The surface this binder covered on a Bacillota acyl-CoA hydrolase ran from a loop bearing asparagine, histidine and phenylalanine, across a helix with several small side chains, to a strand with an exposed methionine and accessible backbone. The 70-residue minibinder lay against it mainly through its first two helices.

Target sequence: MKNYETSKLIKSQDLNHHDTLFAGRLAEWIAEASFMGASDLYGKYGETDHLVAVEMHSMKYLGPSFNGDIIRFVSTGIQAGKTSLTVYTKALRNDTDVKIAECFVTFVCIDFDKQKIPHNIVIGEPETEEEKEIVEKFKKIRGK

Starting binder: SSGDYETVILPLDNQDLFFALLFTQVLEEKKEEYMEKYEEFKDIYMETGEVPEEALEFVKENFGIKVIFQ

A model of the two together, with the target as the first chain:
Amino acid sequence: MKNYETSKLIKSQDLNHHDTLFAGRLAEWIAEASFMGASDLYGKYGETDHLVAVEMHSMKYLGPSFNGDIIRFVSTGIQAGKTSLTVYTKALRNDTDVKIAECFVTFVCIDFDKQKIPHNIVIGEPETEEEKEIVEKFKKIRGK
Amino acid sequence: SSGDYETVILPLDNQDLFFALLFTQVLEEKKEEYMEKYEEFKDIYMETGEVPEEALEFVKENFGIKVIFQ
């Protein structure tokens, strides 16, 4: 499965009153990273208005991060319907495997009249155990 | 009853999570005025350390979610 990666530096304005990353800011960054991952899969620059986020599923906050930390967002397309695309995004603290958050974000492809349109995005089969687990987790969230 | 709400339990010792919840709802609705409310409530929380009662009522009235801290 294809990954898209981006990063954010945590600065003092991003901290809550406990001197950890404000969870609202992290949610904002996860949505942004997920959109960029979806746009990369869609592959049409200048047509990003054709992707609309419609749901953020099962957002999990798993650990703190601090001033000066670099958060890596790794986004993976995990499912494509006829008009929809779901991206899994995990947030990793620094150059570690320590996951501080994860979320599934579903996008819909639309035309200029805001009508749903089919896309030609192909999501590869899960190959690693982590990829298989992520796909299974999303199936359970949908109740399938 | 039309007054029924979904109840969401959030940890009392991590009230930041209210704003993660609010952001997801505001993003789905795509109304600029809701994003302005998110920023307003966020600023109050960041200054005081407490989720304002108006924010709890806003989420209840606009998204049908009753948040309880435990």

All the structures and every shift in binding described here came from computation, and none was checked by experiment. Each variant was built on the running best, initially the starting binder, and compared with it. Swaps always refer to the binder.

The first variant was E28S/M46E. In helix 1, the binder's Glu28 had rested against target Glu55 and hydrogen-bonded to the backbone of target Met56, while Met46 in helix 2 had touched target Asn16 and Phe22. Predicted binding was sharply reduced, and the binder could no longer be placed reliably. Serine may have been too short to reach the strand, or glutamate too polar beside an aromatic ring, but the pairing left the blame unassigned.

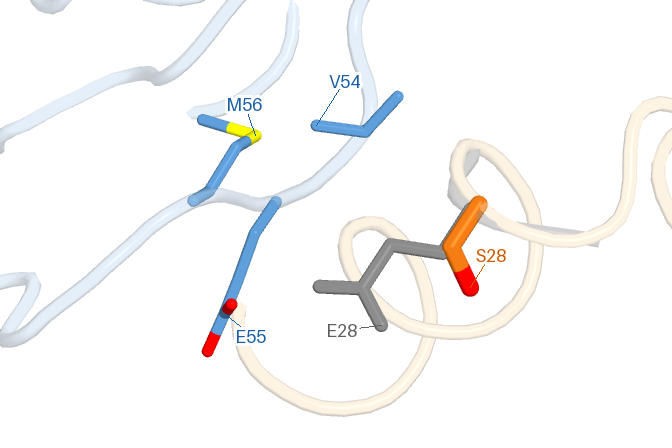
E28S is overlaid on the earlier pose near target Val54, Glu55 and Met56, with the old side chain gray, the new one orange and the target's residues blue. Here and below, any dashes link polar atoms that lie close in one sampled model; some don't hold up in repeat predictions, and the text doesn't count them.

Y38L replaced a helix 2 tyrosine that had lain against the target's Glu28, hydrogen-bonding to it and to the backbone of target Gly24. This variant scored far below the running best and gave no trustworthy model of the complex. Leucine's side chain is shorter and cannot hydrogen-bond, which probably suited this polar spot poorly.

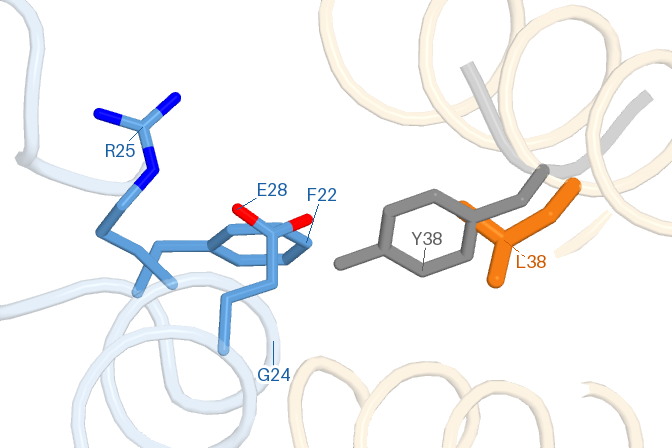
Y38L is shown with target Phe22, Gly24, Arg25 and Glu28.

L12N/L56I changed leucines in a binder loop and in helix 3, neither in lasting contact with the target. Predicted binding was essentially unchanged, and the swaps were not kept. Both new residues stayed off the interface, although binder Leu27 picked up a contact with target Ala53.

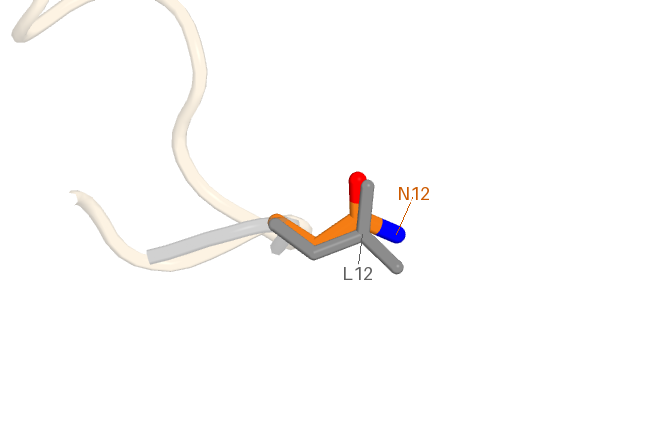
L12N is shown with no target residue near enough to draw.

L17A/K30Y altered binder Leu17 in helix 1, which had leaned on target Tyr61, and the loop residue Lys30, which had touched target Val52 and hydrogen-bonded to the backbone of target Ala53. The predicted effect was negative, and the binding mode became uncertain. Either lost hydrophobic contact at position 17 or a bulky ring at position 30 could have been responsible.

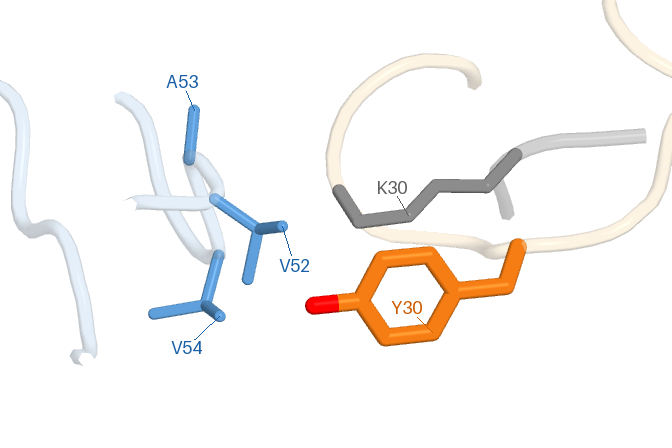
K30Y is shown beside target Val52, Ala53 and Val54.

K31S shortened the next lysine in that loop, which had no consistent partner on the target. It scored about level with the running best and was set aside. The serine found no partner either. Elsewhere, the backbones of binder Tyr45 and Gly49 gained hydrogen bonds to target His17, while binder Met46 lost touch with target Asn16.

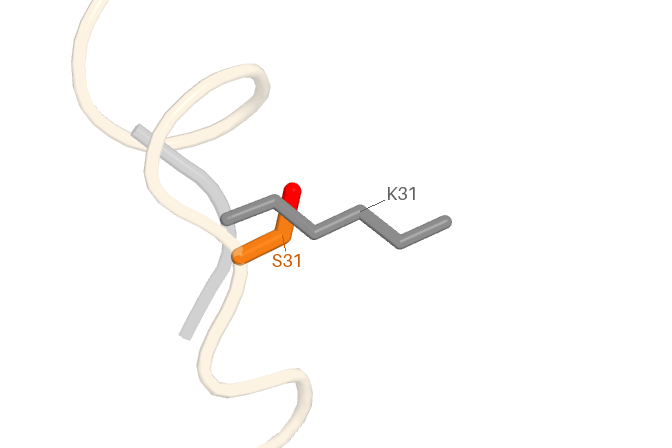
K31S is shown without any target residue in drawing range.

T24Q/K31S combined that serine with a swap at Thr24 in helix 1, which had sat against target Met56. Predicted binding was improved, and this became the running best, with both swaps carried forward. Gln24 kept the contact and added a hydrogen bond to the methionine's backbone, while Ser31 remained unengaged. Binder Leu27 also reached target Ala53, as binder Lys30 lost its bond there. Since K31S alone had been neutral, the glutamine was the likely source of the gain, its longer side chain carrying an amide to the strand.

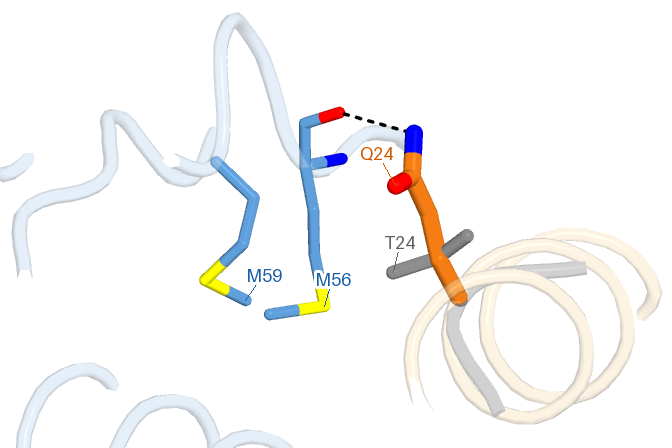
T24Q is shown with target Met56 and Met59.

I9V/K30N trimmed Ile9, in the binder's first strand and off the interface, and replaced Lys30, which still lay against target Val52. Predicted affinity increased, so both swaps joined the running best. Val9 made no lasting contact and Asn30 only grazed target Val52. The contacts did not explain the gain, and neither swap was tried alone.

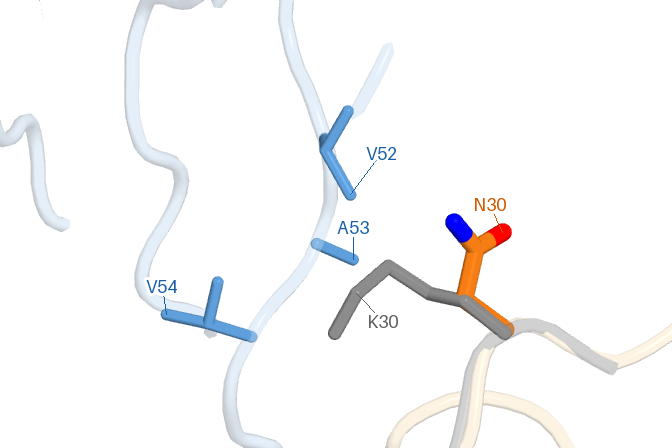
K30N is shown next to target Val52, Ala53 and Val54.

Y45Q exchanged a helix 2 tyrosine that had rested on target Phe22. It was predicted to diminish binding greatly, and no dependable pose emerged. A flexible, polar glutamine was presumably a poor substitute for a broad ring against the phenylalanine.

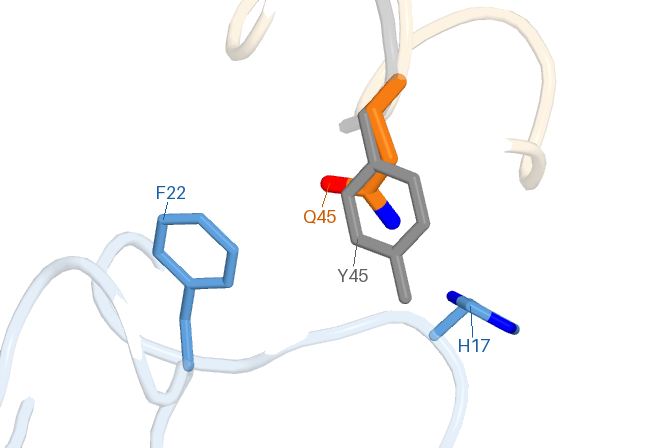
Y45Q is overlaid on the earlier pose beside target His17 and Phe22.

Q24S shortened the binder glutamine that had touched target Met56 and bonded to its backbone. Predicted affinity decreased. Serine kept the contact but lost the hydrogen bond, and the binder's Glu28 now sat near the similarly charged target Glu55. With serine and threonine both falling behind glutamine, reach seemed to matter here as well as polarity.

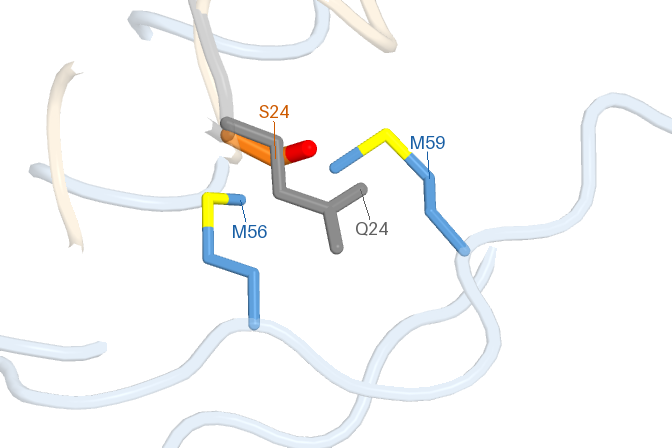
Q24S is shown with target Met56 and Met59.

F23W/Q24F enlarged adjacent helix 1 residues. Phe23 had covered target Ala27, Glu28 and Ala31, and Gln24 had held the backbone of target Met56. The predicted effect was strongly negative. Trp23 no longer touched target Ala31, and binder Ala20 came away from target Ala23. Phe24 spread over target Ala27, Ala31, Met56 and Met59 but could not make the hydrogen bond. Crowding, the missing bond or both may have outweighed that added hydrophobic contact.

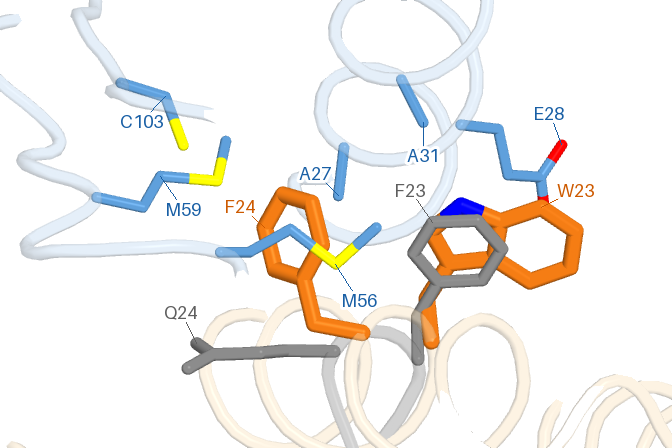
F23W/Q24F is shown among target Ala27, Glu28, Ala31, Met56, Met59 and Cys103.

A20R/Y45I changed Ala20 in helix 1, which had nestled against target Ala23 and Tyr61, and Tyr45, the partner of target Phe22. The variant scored far below the running best, with no reliable placement on the target. Arginine may not have fitted the alanine's space, but removing Tyr45 had already been costly, so either swap could have accounted for the drop.

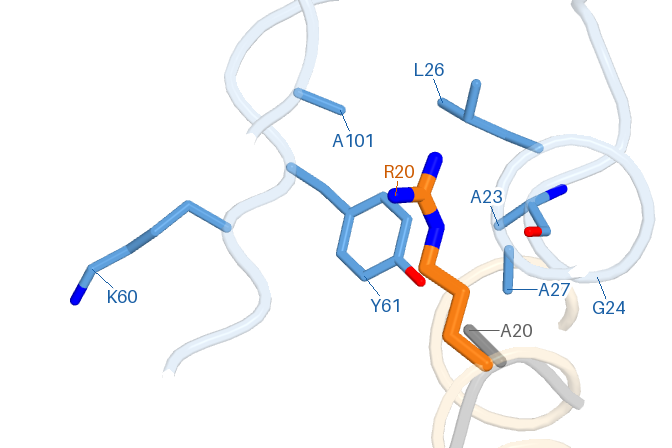
A20R is overlaid on the earlier pose among target residues including Ala23, Gly24, Ala27 and Tyr61.

Y38H put a smaller ring in place of the tyrosine that had touched and hydrogen-bonded to the target's Glu28. Predicted binding was greatly reduced. The histidine merely brushed that glutamate. Together with Y38L, this suggested that the site favored a hydrogen-bond donor held at tyrosine's full length.

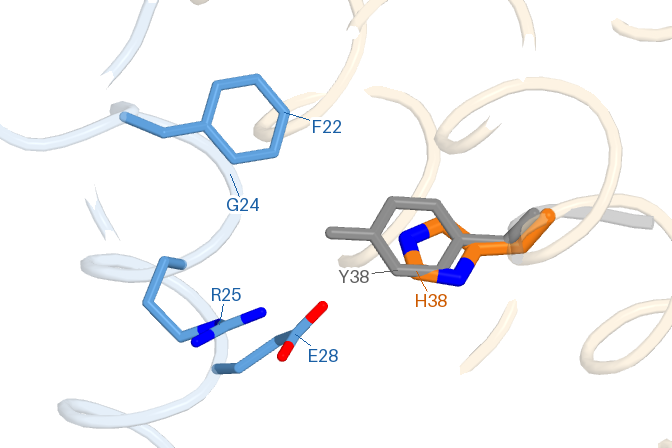
Y38H is shown with target Phe22, Gly24, Arg25 and Glu28.

D16E added a methylene to Asp16 in helix 1, which had fitted against target Asn16, Phe22 and Ala23, hydrogen-bonding to the asparagine and to the alanine's backbone. Predicted affinity decreased steeply. Glutamate made all the same contacts, so they offered no explanation. Possibly the longer side chain kept them only at the cost of strain.

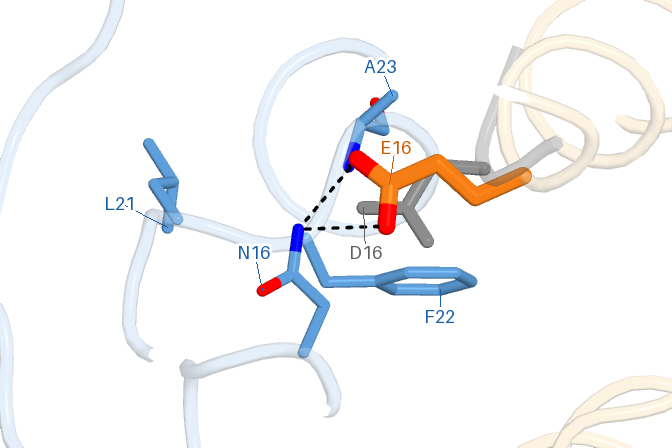
D16E is shown with target Asn16, Leu21, Phe22 and Ala23.

N14A replaced a loop asparagine that had no persistent contact with the target. The swap was predicted to boost binding and was carried into the running best. Alanine did not engage the target either. An indirect effect on the loop leading into helix 1 was conceivable, but the contacts gave no reason.

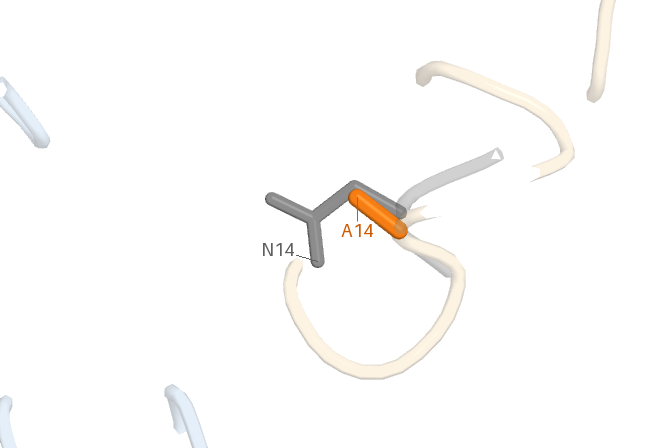
N14A is shown with no target residue close enough to include.

L17R/Y38L changed Leu17, then lying against target Ala23 and Tyr61, along with Tyr38, still bonded to the target's Glu28. Predicted binding was reduced. Arg17 retained the leucine's neighbors, but Leu38 lost hold of the target. Also gone were the salt bridge from binder Lys42 to target Glu28 and the hydrogen bonds from binder Gln24 and Gly49 to target Met56 and His17, respectively. Its earlier showing made Y38L the likelier cause, though the arginine's own effect was unknown.

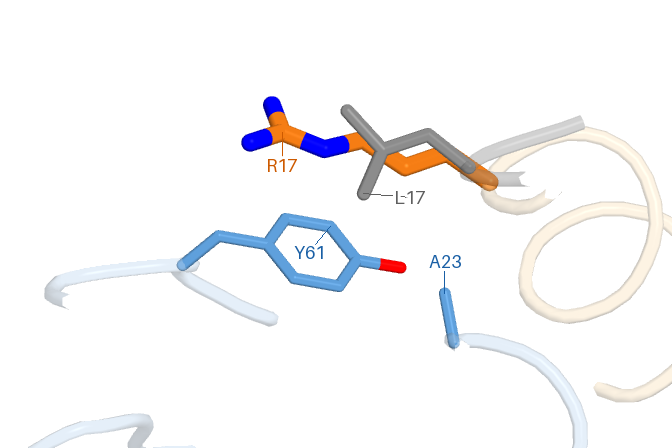
L17R is shown beside target Ala23 and Tyr61.

Q24S/N30K swapped the glutamine bonded to target Met56 and the asparagine that skimmed target Val52. This scored below the running best. Lys30 settled back against the valine, while Ser24 again touched the methionine without bonding to its backbone, and the binder's Glu28 again neared the negative charge of target Glu55. Q24S alone had behaved similarly and might have explained the whole loss.

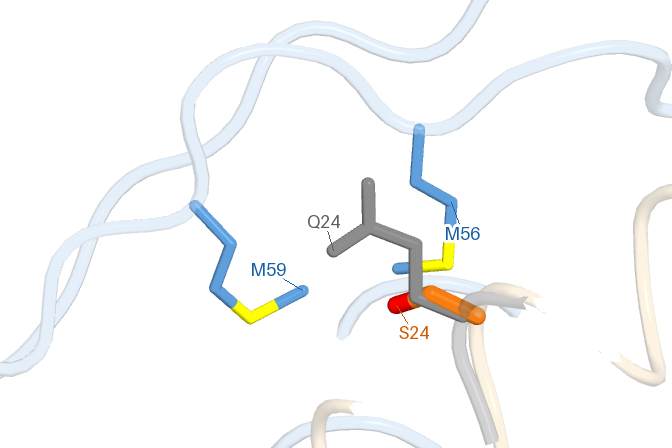
Q24S is shown near target Met56 and Met59.

E47D shortened a helix 2 glutamate that had only glancing contact with target His17. Predicted binding was about unchanged, and the swap was not adopted. Asp47 had no lasting contact, and binder Phe23 lost one with target Met56. Position 47 apparently contributed little.

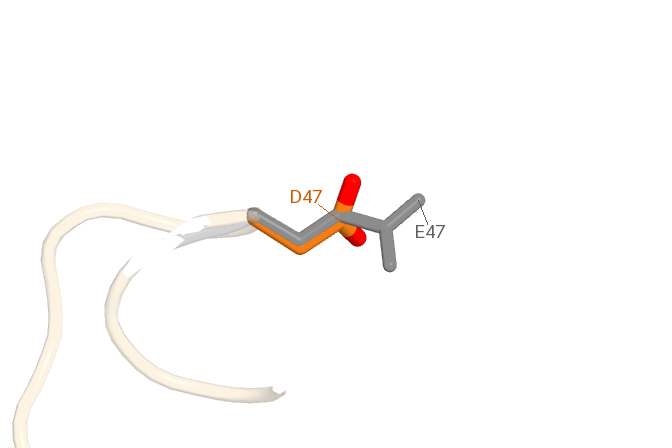
E47D is shown with no target residue within drawing distance.

The best design overall carried I9V/N14A/T24Q/K30N/K31S. It scored far above the starting binder, and its interface was modelled with confidence.

Final binder: SSGDYETVVLPLDAQDLFFALLFQQVLEENSEEYMEKYEEFKDIYMETGEVPEEALEFVKENFGIKVIFQ

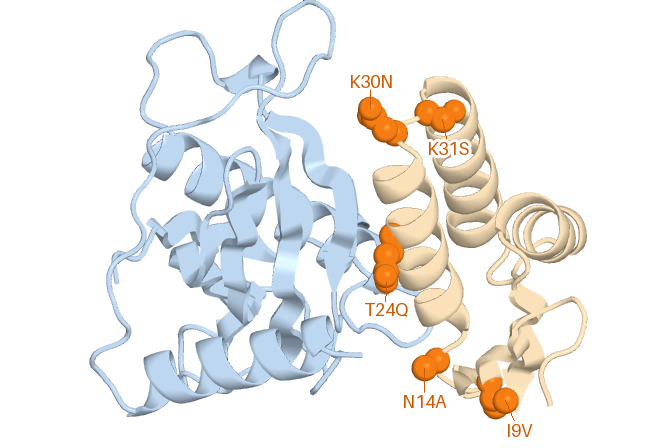
The whole final complex is shown with the target pale blue, the binder pale orange and the side chains that differ from the start as orange spheres.

Taken together, the predictions favored polar side chains of the right length around a closely fitted hydrophobic patch. On the binder, that meant aspartate at 16 for target Asn16 and the Ala23 backbone, glutamine at 24 for the backbone of target Met56, and tyrosine at 38 for target Glu28. Tyrosine at 45 covered target Phe22, alongside binder Phe19 and Met46.

Other binder positions were changed only in pairs or not at all, so their preferences were less certain. The best model kept a small Ala20 and hydrophobic Leu17, Phe23 and Leu27 along helix 1, with binder Glu28 bonding to the target's strand and Lys42 pairing with the target's Glu28. The predictions also favored Ala14, and Val9 together with Asn30, for reasons the contacts did not reveal. They argued against lengthening Asp16, shortening Gln24, giving up either interface tyrosine, or enlarging positions 23 and 24 together.